Student: The target is phosphinothricin N-acetyltransferase, a bacterial enzyme.

Its sequence is: MSIDIRRARLQDAPAIAEVHDLAWRNAYRGVLPGLDLERMVERRGPVWWQRALRRKVAIIVLEVDGHVVGYATLGPSRMRSLPHRGEIYEIYLRPEYQGIGLGRRLFQTARSMLDDMRLKGLAVRALQANDVAMGFYRRLGGKPLVETGERIGDQILPVVVFGWDLG

The starting design, an 83-residue minibinder, is: LKEAIRKIRDKKEINRLIRIVMQAKIETERQIDETTFEALRHPERKKEYEAILDALEARAEELSEIIDALYNTLNNVDEEEAQ

A model of the two together, with the target as the first chain:
């Protein structure tokens, strides 16, 4: 089994869109109303990912045996009430590749990349109802910093913000 | 503009500018998401939507460059104060 984590390329857009679709449907079925989930997934299809990659949004992919099975997006933190300057915006694996340590490897690579960008301190937002994400960030040593809300469709859903050391 | 940003030494002002520009970037990204969705639903207007997306994406990149400059300036001020 060959595992590689690298910067995304333009040709990865369809594979990233598929990972997004599968991971979101797996994580949020029964958490989000079906129409809201469908709209969120459809907004981030292959065309959206192609345009994001042309903009040089910071995206990394995880390959297993030459197939993209995960991705992460990252950059400057959008949470200005916290001193953390880096954020992982999204981190997802295809469902069949979860729970075998690949998420940790992808997370650590994203963290190293944020450090290379001089974005000290890491914060990540996760829906409180996403039990897989809650467990994942706790096992990675994330500390819950604040509970807030995120508007999704007509709802405001609880969000936990996890943080990691400032240096 | 980036040269002016590099000269700011008041961290409260730098952080205020980051909040303003980040909010503008977030709103621009929301507009990109909505416009992408509408373009898929209206292929007969493809050229119109592509022009809108090009403009929005150029704005998002400009805002990102400003944010990068603000964070770099903030980091430099932090380093000067630590000496």
């Amino acid at each position: 089994m060959s595992i590689d984590i690298r910067r995304a390329r333009l040709q990865d857009a369809p594979a990233i869109a598929e990972v997004h679709d599968l991971a979101w449907r797996n994580a949020y079925r029964g958490v989000l109303p079906g129409l809201d989930l469908e709209r969120m997934v459809e907004r981030r299809g292959p065309v959206w990912w192609q345009r994001a990659l042309r903009r040089k949004v910071a995206i990394i992919v995880l390959e297993v045996d030459g197939h993209v099975v995960g991705y992460a997006t990252l950059g400057p933190s959008r949470m200005r009430s916290l001193p953390h300057r880096g954020e992982i915006y999204e981190i997802y694996l295809r469902p069949e590749y979860q729970g075998i340590g690949l998420g940790r490897r992808l997370f650590q690579t994203a963290r190293s990349m944020l450090d290379d960008m001089r974005l000290k301190g890491l914060a990540v937002r996760a829906l409180q109802a996403n039990d897989v994400a809650m467990g994942f960030y706790r096992r990675l040593g994330g500390k819950p910093l604040v509970e807030t809300g995120e508007r999704i469709g007509d709802q405001i859903l609880p969000v936990v913000v996890f943080g990691w050391d400032l240096g | 503009l980036k040269e002016a940003i590099r000269k700011i030494r008041d961290k409260k002002e730098i952080n205020r500018l980051i909040r303003i520009v980040m909010q503008a970037k977030i709103e621009t990204e929301r507009q990109i998401d909505e416009t992408t969705f509408e373009a898929l639903r209206h292929p007969e207007r493809k050229k119109e939507y592509e022009a809108i997306l090009d403009a929005l994406e150029a704005r998002a990149e400009e805002l990102s460059e400003i944010i990068d400059a603000l964070y770099n300036t903030l980091n430099n001020v932090d380093e000067e104060e630590a000496q």

Where on the target does it sit?

Tutor: It lays its second and third helices across an arginine-rich surface. The helical part of that site includes the target's Glu42, Arg43, Trp48, Arg51 and Arg55. Beside it lie Pro76, on a strand, and loop residues such as Arg78, Arg80, Arg85 and Arg118. All the structures and outcomes here are computed predictions, and none has been measured in an experiment.

Student: How does Ile26Arg compare with the starting design, our running best?

Tutor: It probably underperforms it by a wide margin. Ile26, on the binder's second helix, rests against the target's Arg78. With arginine there, the binder has no reliably predicted placement, so any explanation is an inference. An arginine's hydrocarbon stem offers a surface for a nonpolar neighbour, and this edit replaces such a neighbour with a second positive charge.

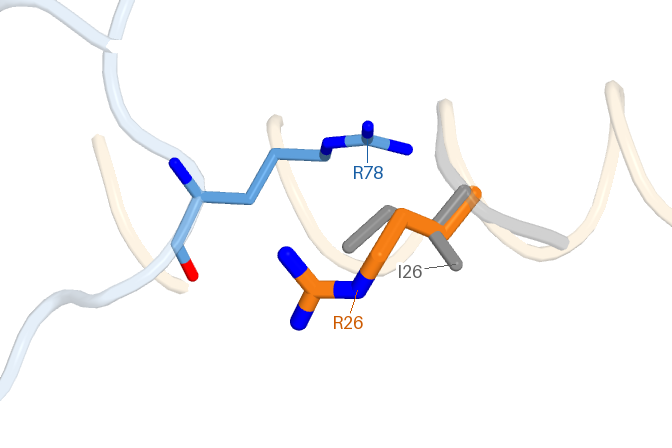
Ile26Arg is laid onto the earlier design's pose near the target's Arg78, with the old side chain gray, the new one orange and the target's residues blue. These views use one predicted model apiece and draw its polar contacts as dashes; the description keeps to bonds found in a majority of the models.

Student: Is the Leu53Asn variant expected to keep, gain or lose binding?

Tutor: It is expected to lose a great deal. Leu53, on the binder's third helix, lies against the target's Arg51, and the variant cannot be positioned with confidence. Asparagine is close to leucine in size but polar, so it plausibly makes a poor partner for the nonpolar part of that arginine.

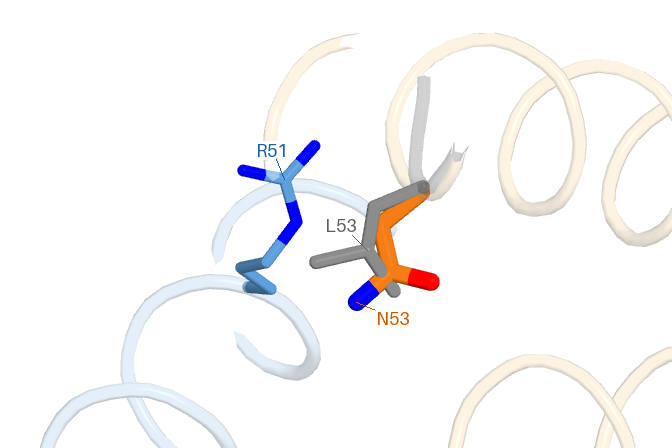
Leu53Asn is overlaid on the earlier design's pose beside the target's Arg51.

Student: Does Glu29Pro make this a weaker or a stronger binder?

Tutor: A much weaker one, by prediction. The binder's Glu29 only grazes the target's Arg78, and how the proline variant would dock is uncertain. So slight a contact hardly explains the drop. The backbone may matter here, since proline lacks the amide hydrogen that a helix needs and could distort the second helix.

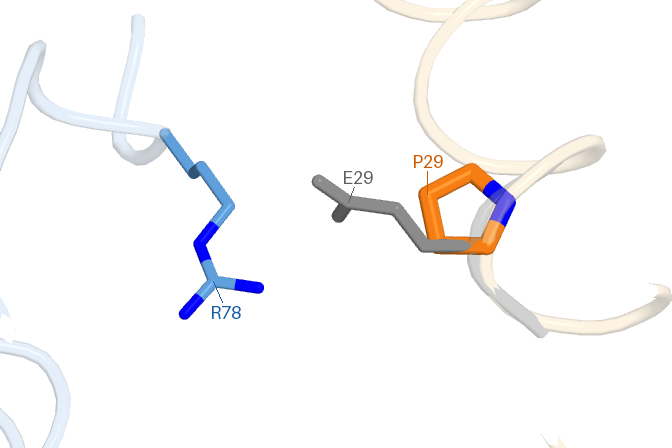
Glu29Pro is superimposed on the earlier design's pose, with the target's Arg78.

Student: Does Asp78Asn gain or lose affinity compared with the running best?

Tutor: Its predicted affinity falls sharply. The binder's Asp78, near the end of the third helix, forms a salt bridge with the target's Arg85. No dependable pose emerges for the variant. Asparagine keeps nearly the same shape while removing the negative charge, which suggests that the charge is what counts.

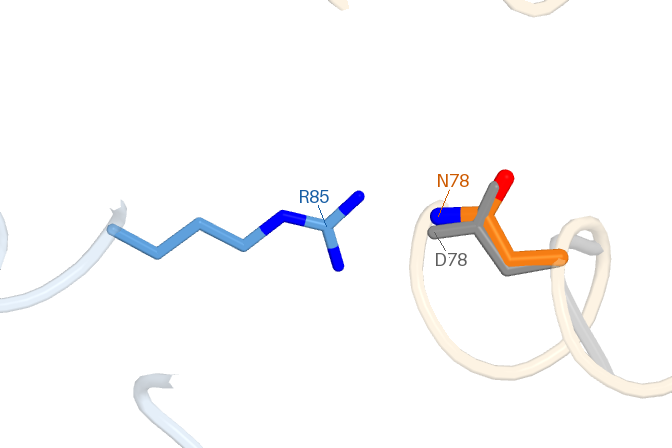
Asp78Asn is placed on the earlier design's pose next to the target's Arg85.

Student: How would you rate Ile26Asp as an edit?

Tutor: Most likely harmful, with a clear predicted loss. Aspartate could in principle pair with the target's Arg78, which the isoleucine leans on, but the variant's placement is too doubtful to support such a pair. Since both charges fare badly at binder position 26, nonpolar packing seems to be its job. The starting design remains the running best.

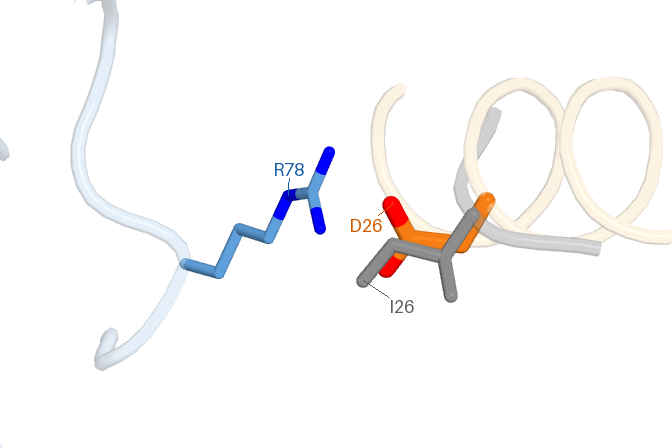
Ile26Asp is shown with the target's Arg78.

Student: Evaluate Arg19Asp against the running best.

Tutor: It probably outperforms it by a wide margin. Arg19, on the binder's second helix, lies against the target's Arg80, bringing like charges together. Asp19 still touches that arginine and adds a salt bridge, so repulsion plausibly gives way to attraction. Elsewhere, the binder's Glu29 gains a salt bridge with the target's Arg78, while its Glu61 loses contact with the target's Arg55. This variant becomes the running best, and Asp19 is carried forward.

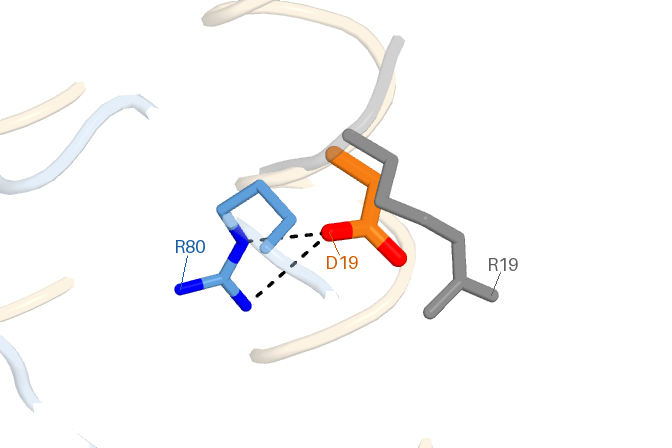
Arg19Asp is shown with the target's Arg80.

Student: On that background, should Glu29Gln keep, gain or lose binding?

Tutor: It is predicted to lose binding heavily. The binder's Glu29 now pairs with the target's Arg78, and glutamine has the same reach without the charge. The variant has no trustworthy pose. Glutamine suits a helix well, so the missing charge is the likelier cause, and it may contribute to the proline result too.

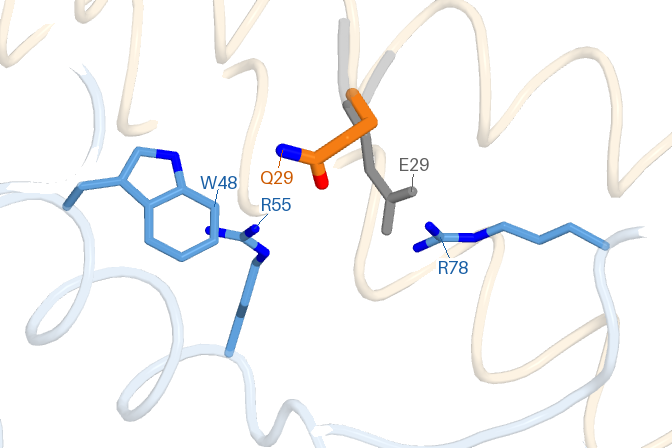
Glu29Gln is laid onto the earlier design's pose among the target's Trp48, Arg55 and Arg78.

Student: Would Ile67Phe weaken or strengthen binding?

Tutor: It greatly weakens the modelled binding. Ile67, on the binder's third helix, sits against the target's Pro76, and so does phenylalanine. However, the binder's Tyr71 comes off that proline, its Asp19 stops packing against the target's Arg80, and its Glu29 switches its salt bridge from the target's Arg78 to Arg55. The larger ring seems to keep its own contact at the cost of shifting others.

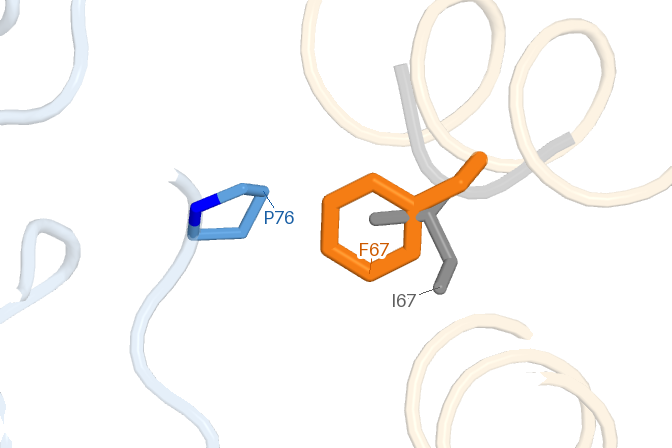
Ile67Phe appears beside the target's Pro76.

Student: Explain whether Leu74Tyr gains or loses affinity.

Tutor: Neither; predicted affinity is about the same. Both side chains, on the binder's third helix, rest on the target's Arg85. The binder's Met22 gains contact with the target's Arg80, while its Asn15 loses a hydrogen bond to that arginine and its Asp78 loses the salt bridge with the target's Arg85. Tyrosine's broad ring may make up for those losses. With no advantage to the edit, the running best keeps Leu74.

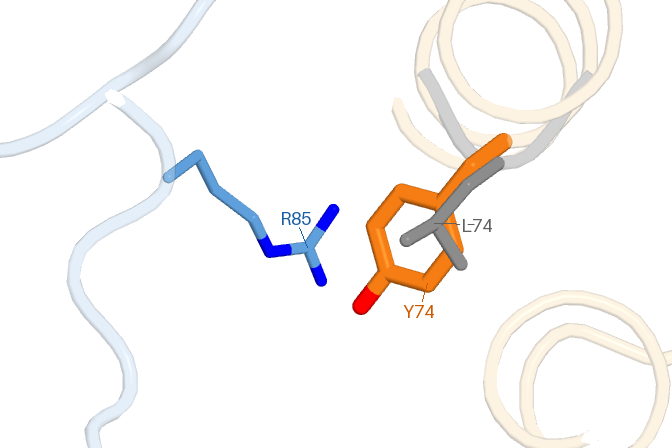
Leu74Tyr appears beside the target's Arg85.

Student: Rate Ile18Gln for its effect on binding.

Tutor: Very harmful, according to the prediction. Ile18, on the binder's second helix, packs against the target's Arg80. Glutamine keeps that contact and adds a hydrogen bond, and the binder's Met22 also reaches the arginine. Yet the binder's Asn15 loses its hydrogen bond there, and its Asp19 loses its packing. A new hydrogen bond need not be a net gain, since polar groups give up water to make it, and isoleucine may simply support this arginine better.

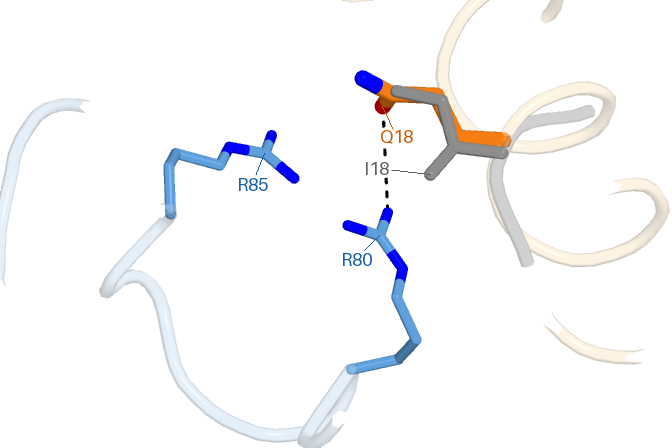
Ile18Gln is drawn with the target's Arg80 and Arg85.

Student: How does Asn15Arg perform relative to the running best?

Tutor: It probably falls far short. Asn15, on the binder's second helix, hydrogen-bonds to the target's Arg80, whereas the new arginine lies near the target's positively charged Arg85. The binder's Ile18 packing and Tyr71 hydrogen bond with the target's Arg80 both disappear, as does its Thr36 contact with the target's Trp48. Repulsion and extra bulk plausibly unsettle the wider interface.

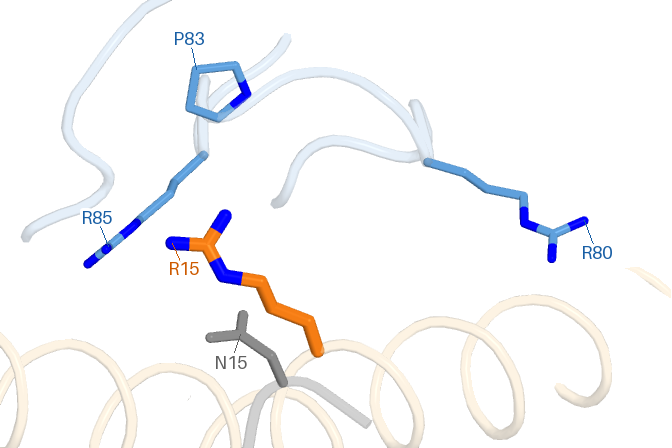
Asn15Arg is drawn with the target's Arg80, Pro83 and Arg85.

Student: Is Asp78Arg likely to keep, gain or lose binding?

Tutor: It is expected to lose binding. The salt bridge with the target's Arg85 becomes a meeting of like charges. The binder's Leu74 also leaves that arginine, its Tyr71 leaves the target's Pro76, and its Glu29 no longer pairs with the target's Arg78. Together with the asparagine variant, this suggests that binder position 78 prefers a negative charge.

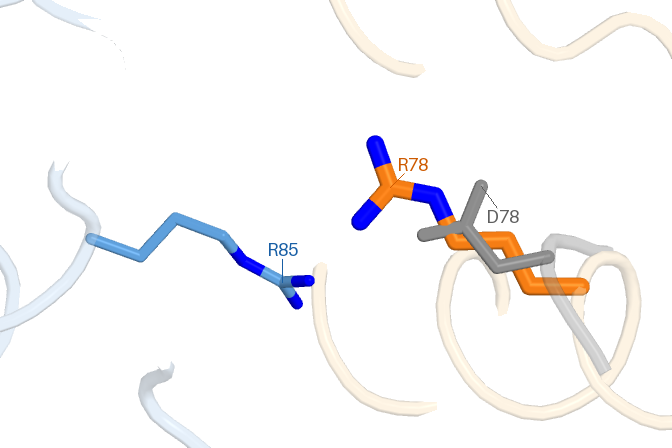
Asp78Arg is seen next to the target's Arg85.

Student: Is the binder stronger or weaker with Leu74Gln?

Tutor: Weaker, as modelled. Like leucine, glutamine lies against the target's Arg85, and it adds a hydrogen bond to it, so the contacts alone don't explain the loss. Since tyrosine is tolerated, this position may favor a largely nonpolar surface, whether aliphatic or aromatic.

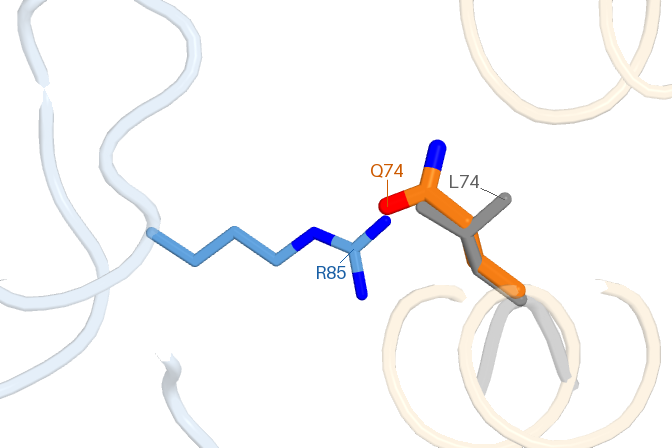
Leu74Gln is seen next to the target's Arg85.

Student: Does Leu40Val gain or lose affinity against the running best?

Tutor: Neither; computed affinity is roughly conserved. Leu40, on the binder's second helix, touches the target's Glu42, while valine touches the target's Val47 instead. The binder's Met22 also loses contact with the target's Arg78. One modest contact apparently substitutes for another, and the running best keeps Leu40.

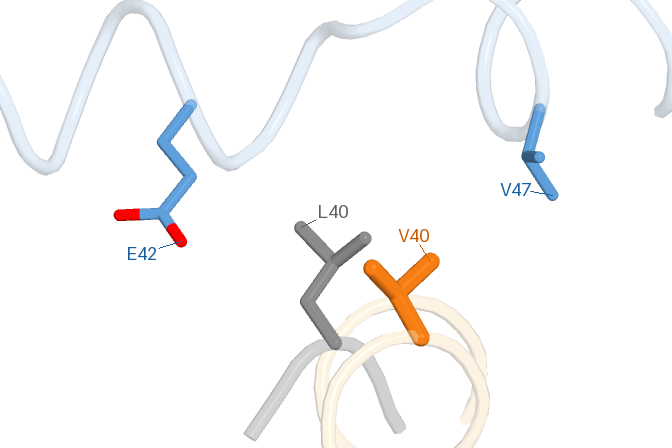
Leu40Val is shown with the target's Glu42 and Val47.

Student: How does Glu57Asp rate as an edit?

Tutor: Most likely beneficial, with a large predicted gain. Glu57, on the binder's third helix, packs against the target's Arg51 and Arg55 and forms salt bridges with both. Aspartate does the same, so the contacts don't account for the difference. Being one methylene shorter, it may give up less freedom on binding, though that is conjecture. This variant becomes the running best.

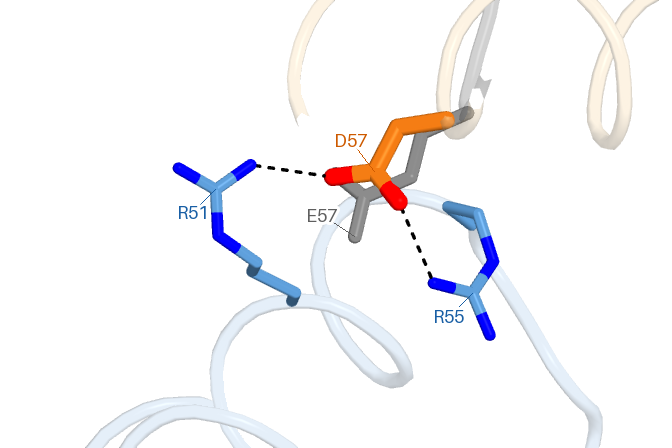
Glu57Asp is shown with the target's Arg51 and Arg55.

Student: Which design is best overall?

Tutor: The one carrying Arg19Asp and Glu57Asp. It ranks far above the start, and its interface is predicted with confidence.

Its sequence is: LKEAIRKIRDKKEINRLIDIVMQAKIETERQIDETTFEALRHPERKKEYEAILDALDARAEELSEIIDALYNTLNNVDEEEAQ

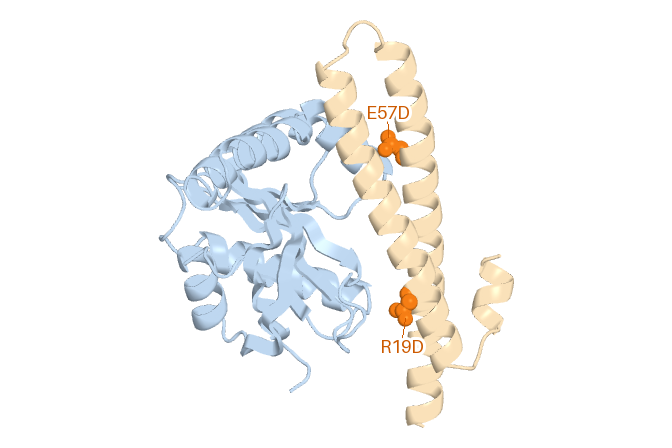
The whole final complex shows the target in pale blue and the binder in pale orange, with the side chains changed by Arg19Asp and Glu57Asp as orange spheres.

Student: What does this target want from a binder?

Tutor: The predictions favor meeting its arginines with both negative charge and nonpolar packing. For charge, they favor the binder's Asp19 at the target's Arg80, its Glu29 at the target's Arg78, and its Asp78 at the target's Arg85. At binder position 57, facing the target's Arg51 and Arg55, they prefer aspartate to glutamate.

For packing, they favor the binder's Ile18, Ile26, Leu53 and Ile67, against the target's Arg80, Arg78, Arg51 and Pro76 respectively. Binder position 74 accepts leucine or tyrosine, and position 40 leucine or valine. The binder's Asp33, Asp54 and Glu79 supply further modelled salt bridges, and its Tyr71 both packs and hydrogen-bonds, though no variant tests these directly.

The predictions disfavor arginine at binder positions 15, 19, 26 and 78, neutral amides in place of its Glu29 or Asp78, proline at 29 and a bulky ring at 67. They also disfavor making the packing positions polar, even when that adds a hydrogen bond or sets an acid beside an arginine.